A minibinder against a tetratricopeptide repeat protein

The surface our binder covers is mostly helical, with small and hydrophobic side chains in the middle and charged ones around the edges. It belongs to a tetratricopeptide repeat protein from Oceanospirillaceae, and our sequence may be just one domain of it. Every structure and binding outcome here is a computer prediction, with no measurement behind it.

Here is the target: MAADNGSTRALSVYGHLLHFRGEDVQNKIQGAIYLQRAADQGDMKAQYQMGRVFEDGFEHYFQPNAEKSYHYYAAAAGQGHQLAIRRLIEANEKGELGIEVNEQEAERWSQALPDLPSAR

And here is the 68-residue starting binder: SPPSPAERRRRRRDFLAALARFPGDPEEEVRAAFRFLRRQGYLADVPEGASLDEQADAVAALLDEWEQ

Co-folded model of the target and the binder:
Amino acid sequence: MAADNGSTRALSVYGHLLHFRGEDVQNKIQGAIYLQRAADQGDMKAQYQMGRVFEDGFEHYFQPNAEKSYHYYAAAAGQGHQLAIRRLIEANEKGELGIEVNEQEAERWSQALPDLPSAR
Amino acid sequence: SPPSPAERRRRRRDFLAALARFPGDPEEEVRAAFRFLRRQGYLADVPEGASLDEQADAVAALLDEWEQ
Repeated sequence: MAADNGSTRALSVYGHLLHFRGEDVQNKIQGAIYLQRAADQGDMKAQYQMGRVFEDGFEHYFQPNAEKSYHYYAAAAGQGHQLAIRRLIEANEKGELGIEVNEQEAERWSQALPDLPSAR
Repeated sequence: SPPSPAERRRRRRDFLAALARFPGDPEEEVRAAFRFLRRQGYLADVPEGASLDEQADAVAALLDEWEQ
């Protein structure tokens, strides 16, 4: 049965604090667990952080996983997260995060960054 | 007398470090952080009746300042 999640924002904010400022590895792992729950509930900032967690792995708990990394970065980018968008541009240009080079997709994301599109 | 800007930054840093040292329930910890930061003179423009989501957003905005 799915758990009652309460405030997604509270989960994300506290998860971030624990993950980056936790005193020891166990607290930092608990922070990433909270971040993953928040990311799965749609929190944009948590999605970006989980993209990073799965890109690099984290201690013995989170193993590197290019497919999950791309998934979370793409979810954040789809909500307008600018650093996630930049990471997807790079990944599509260089064939990183488990995908092949895709210049059209990189260009599509590049267009999401400008504040004002040029005429034409 | 009111604390200096440097003293306020130290109190904020010390409180946040303490939150990260002793893990707790995310909702309770965000409520505690919000209340503490208001007592230190932050977040004065956030309504007293703000929802937990609004409290979390306010705390997060302050945390984003520190990461920049």

At the outset, the binder's second and third helices lie across the target's A10, V13 and Y14, and the loop before them reaches the target's L17, L18 and N27. Mutations always refer to the binder, and we compare each variant with the working design, the best one so far.

We begin with A32S/A56V, which is predicted to impair binding severely. No reliable bound arrangement emerges. The binder's A32 has no steady contact, but its A56 nestles against the target's R9, A10 and V13, where a branched valine may not fit.

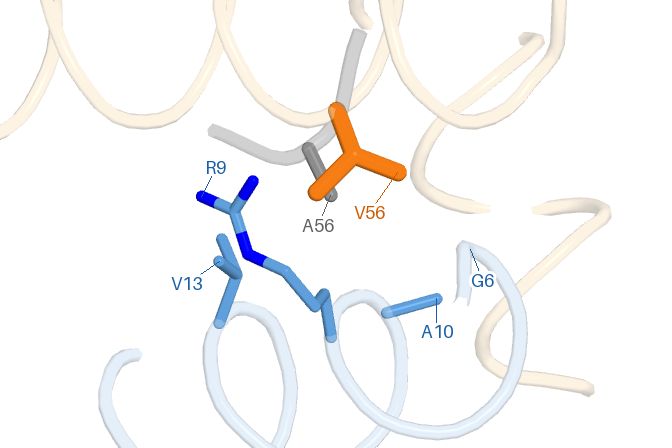
A56V near the target's G6, R9, A10 and V13, with the old side chain gray, the new one orange and target residues blue. Throughout, dashed lines are the polar contacts of just the one model drawn; the discussion ignores those that don't recur across predictions.

L19F/E27L gives a large predicted loss. The binder shifts, and position 19 trades the target's L17 for Y14 and L18. Leucine at 27 touches the target's S7 but cannot make glutamate's hydrogen bond to its backbone. Loop contacts with the target's R21 and E23 also go, so either mutation could be responsible.

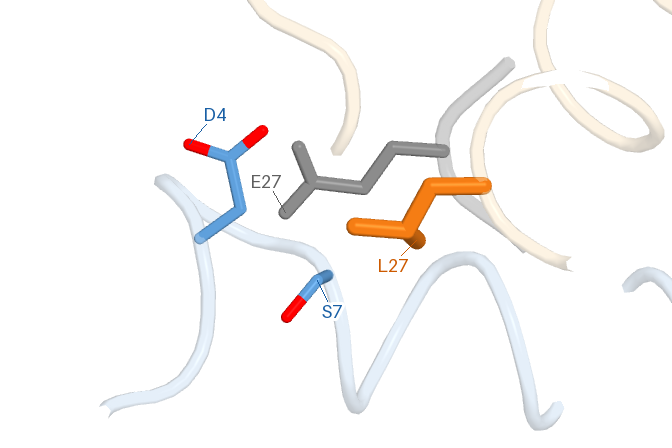
E27L with the target's D4 and S7, the old binder overlaid on the new pose.

With A20G/E29I, the modelled interaction gets much weaker. The binder's A20 had rested on the target's R21 and bonded through its backbone to N27, while the binder's E29 lay against the target's Y14. Glycine may loosen the loop, but the new placement is too uncertain to tell.

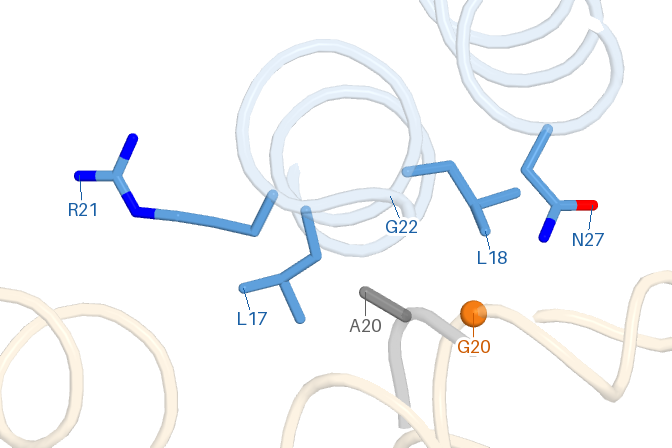
A20G near the target's L17, L18, R21 and N27.

A32R/A60D is predicted to improve binding. Alanine at 60 simply touched the target's V13. Aspartate keeps that contact and forms salt bridges with the target's R9, K45 and R120, a natural match for a positive patch. Arginine at 32 finds no steady partner, so aspartate is the likelier cause, although the binder also shifts and its E29 gains hydrogen bonds to the target's Y14 and Y34. This becomes the working design.

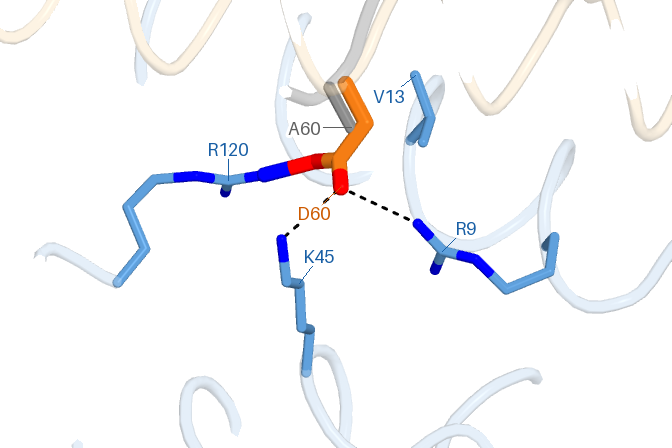
A60D with the target's R9, V13, K45 and R120.

After R21H/F34Y, predicted binding is essentially unchanged. Histidine at 21 gains a backbone hydrogen bond to the target's N27, while tyrosine at 34 gives up phenylalanine's contact with the target's A10 and V13. Gains and losses may cancel, and we keep neither mutation.

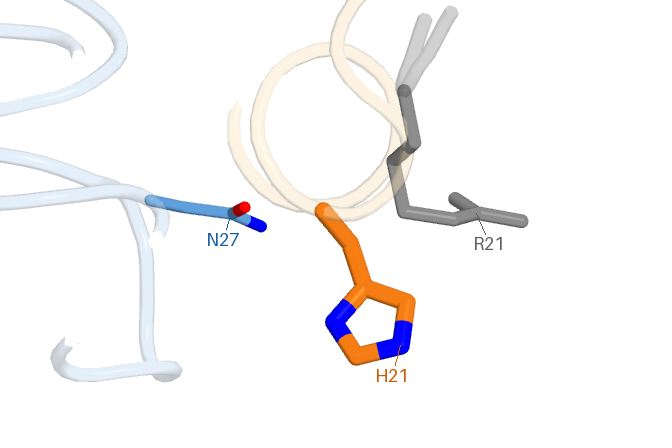
R21H with the target's N27, the old binder overlaid on the new pose.

R13N/A17R ranks about level with the working design. Position 13 only grazes the target's E23 either way. The new arginine at 17 forms a salt bridge with that glutamate, but the binder's L19 leaves the target's L17, and the pair is not retained.

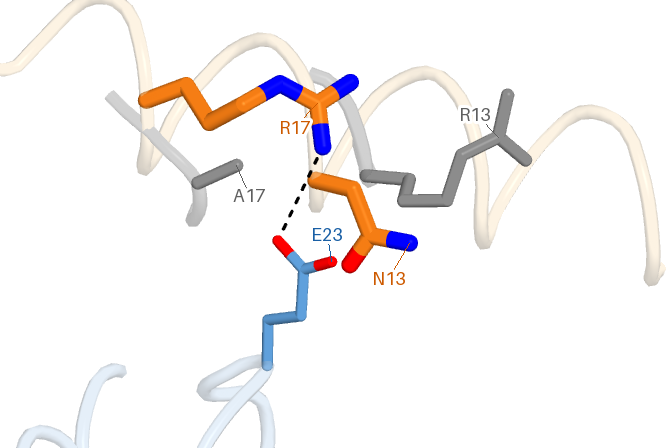
A17R and R13N with the target's E23, the old binder overlaid on the new pose.

A20H/V59F ranks far lower. Histidine at 20 only brushes the target's N27. Phenylalanine at 59 extends from the target's V13 to L17, while the binder's L63 loses the target's H16. The ring may crowd the third helix, though the two mutations cannot be separated.

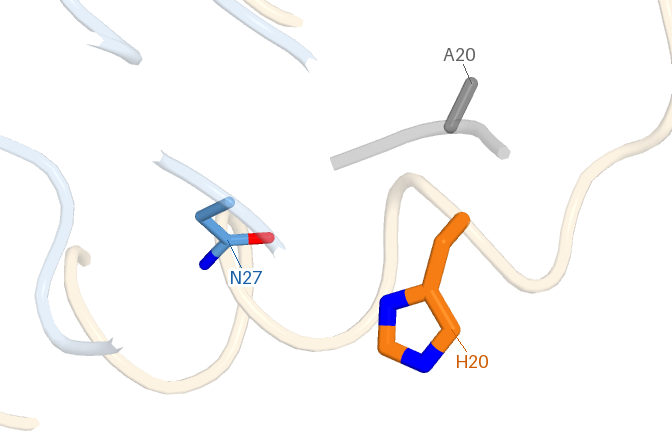
A20H with the target's N27, the old binder overlaid on the new pose.

A17R/V30I makes no real difference to predicted binding. Arginine now just leans on the target's E23, and isoleucine at 30 adds the target's L11 to valine's contacts with A10 and Y14. An extra carbon seems tolerated there, but the working design stays.

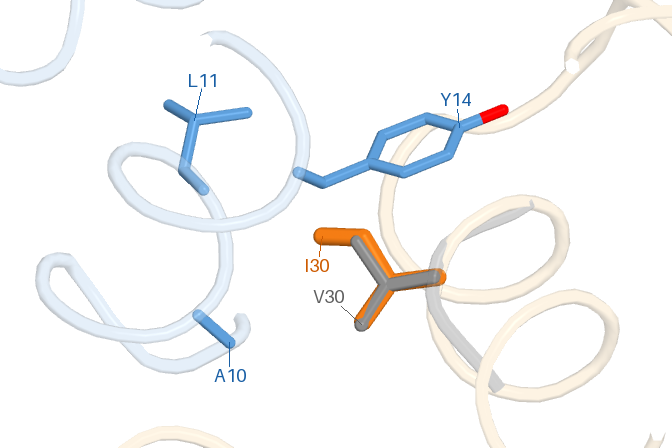
V30I with the target's A10, L11 and Y14.

For R13N/A56I, the predicted loss is large. Position 13 still hardly touches the target. Isoleucine at 56 reaches beyond the target's R9 and A10 to G6 and V13, while the binder's E29 loses its hydrogen bonds to the target's tyrosines. R13N appeared earlier without evident harm, so suspicion falls on the bulk at 56.

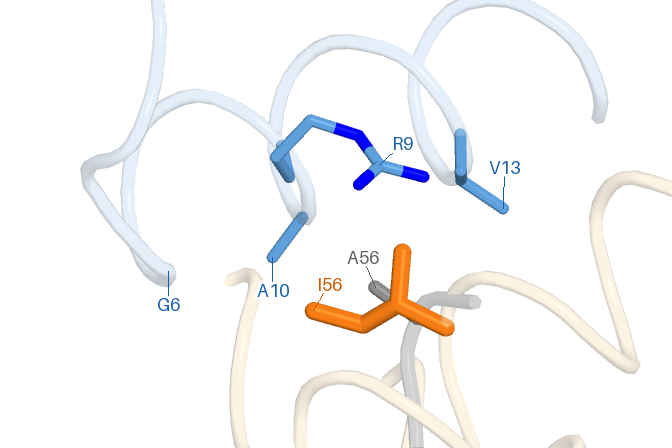
A56I with the target's G6, R9, A10 and V13.

A56I/D60I is predicted to impair binding sharply. The binder has no dependable placement. Besides enlarging position 56, this variant removes the charge that paired with the target's R9, K45 and R120, and both changes could contribute.

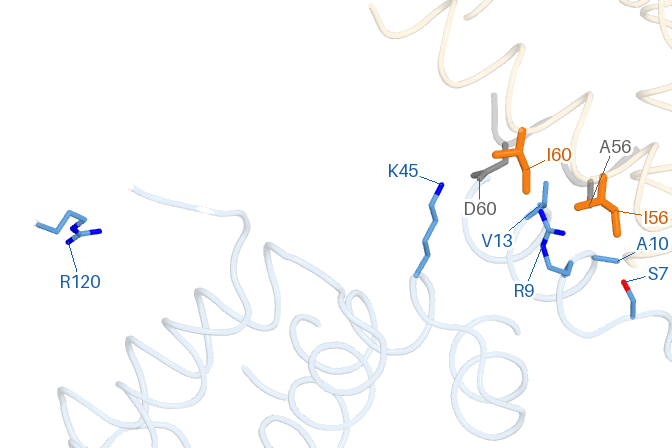
D60I and A56I near the target's R9, A10, V13, K45 and R120.

Next comes P23T/V30F, and predicted binding is greatly reduced. Position 23 has no steady contact before or after. Phenylalanine at 30 meets the target's A10 and Y14, as valine did, but the binder's A33 and F34 lose their contacts with that patch. The ring may hold the helix away, or losing proline may unsettle the loop.

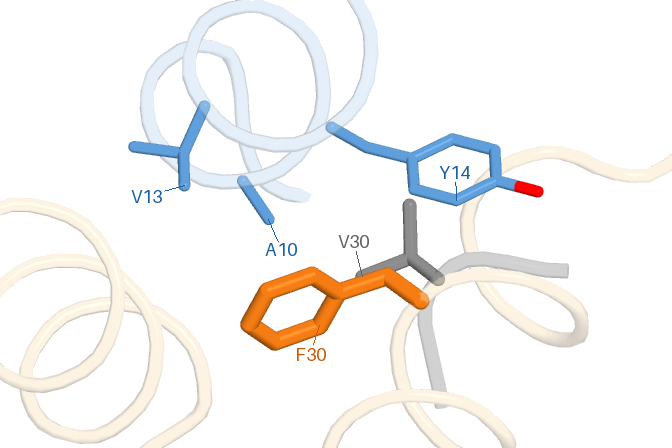
V30F with the target's A10, V13 and Y14.

With E29F/D53E, the modelled interaction gets stronger. Position 29 exchanges hydrogen bonds to the target's Y14 and Y34 for hydrophobic contact with Y14 and L17. Position 53 gives up a hydrogen bond to the target's S7 and rests against N5. The binder shifts, settling its P26 onto the target's A10, L11 and Y14. An aromatic ring plausibly suits this nonpolar patch, though neither mutation is tested alone. We carry both forward.

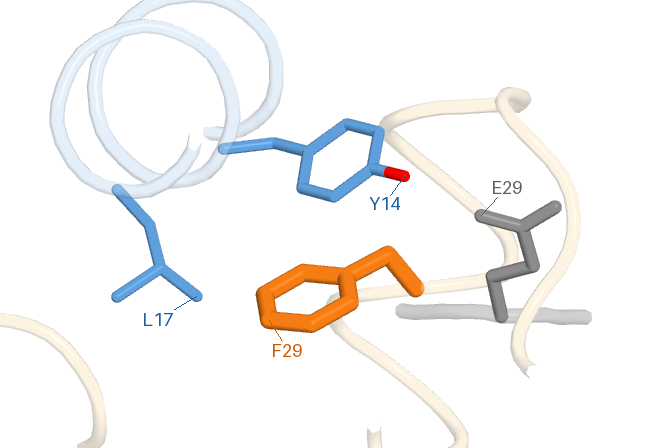
E29F with the target's Y14 and L17, the old binder overlaid on the new pose.

A56I on its own ranks far lower. Alanine had sat against the target's R9, and with isoleucine no convincing complex appears. Here the loss belongs to a single mutation. Every variant that enlarges this position has fared badly, which suggests too little room for a branched side chain.

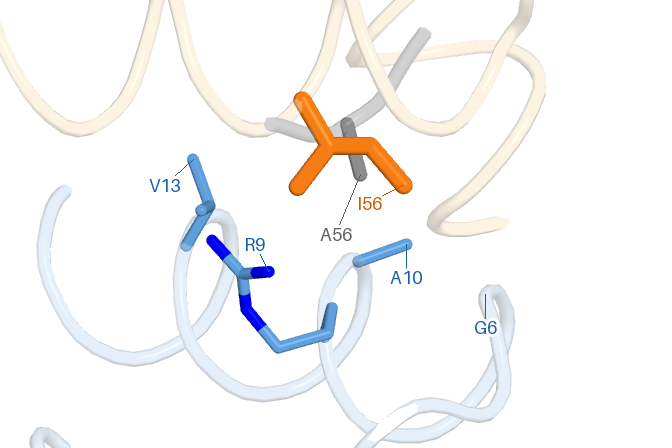
A56I near the target's G6, R9, A10 and V13.

P26G brings a predicted loss. Proline fits against the target's A10, L11, Y14 and Y34, whereas glycine only skims A10, L11 and Y14. The ring probably supplies both hydrophobic surface and rigidity to the second helix.

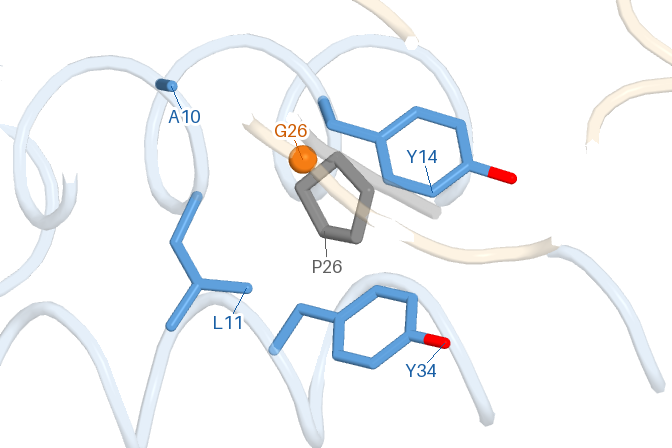
P26G with the target's A10, L11, Y14 and Y34.

L16F/A17R leaves predicted binding about the same. Phenylalanine at 16 touches the target's L17 and R21 just as leucine does, and arginine at 17 has no steady partner. Neither is kept.

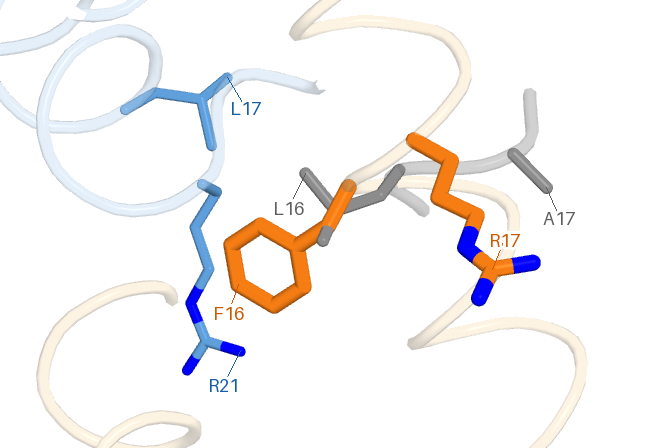
L16F and A17R with the target's L17 and R21.

R12L yields a predicted gain. The binder's arginine sat close to the target's R21, positive beside positive. Leucine scarcely touches that residue, so the benefit probably comes from relieving repulsion, perhaps helped by a new contact between the binder's L63 and the target's L17. We keep it.

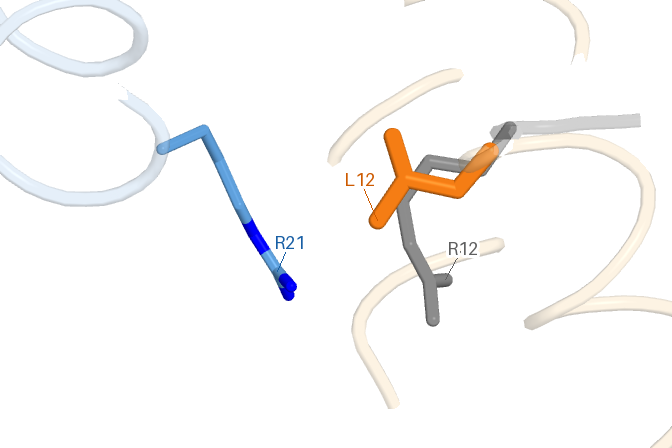
R12L with the target's R21.

The best design overall therefore carries R12L/E29F/A32R/D53E/A60D. It ranks far higher than the start, and its interface is predicted with confidence.

Its sequence is: SPPSPAERRRRLRDFLAALARFPGDPEEFVRRAFRFLRRQGYLADVPEGASLEEQADAVDALLDEWEQ

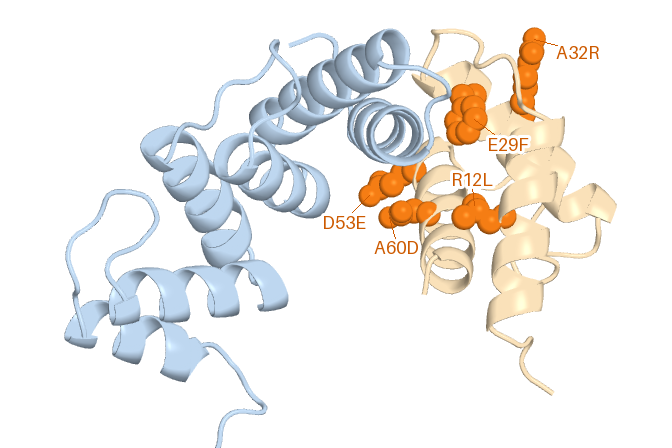
The final complex, with the target pale blue, the binder pale orange and side chains that differ from the start as orange spheres.

So what does this target want? In the middle, the predictions favor hydrophobic side chains of the right size: proline at binder position 26, phenylalanine at 29 and valine or isoleucine at 30, together covering the target's A10, L11, Y14, L17 and Y34. The binder's F22 and L63 extend that cover. At binder position 56, against the target's R9, they favor alanine.

Around the edges, they favor acidic residues facing the target's positive charges, with the binder's D57 and D60 at R9, D60 also at K45, and E67 at R21. The binder's E27 supplies a hydrogen bond to the target's S7. The predictions argue against branched bulk at binder position 56, glycine at 26 and arginine at 12. Less certainly, since these changes came in pairs, they also discourage phenylalanine at 30 or 59 and removing the charge at 60.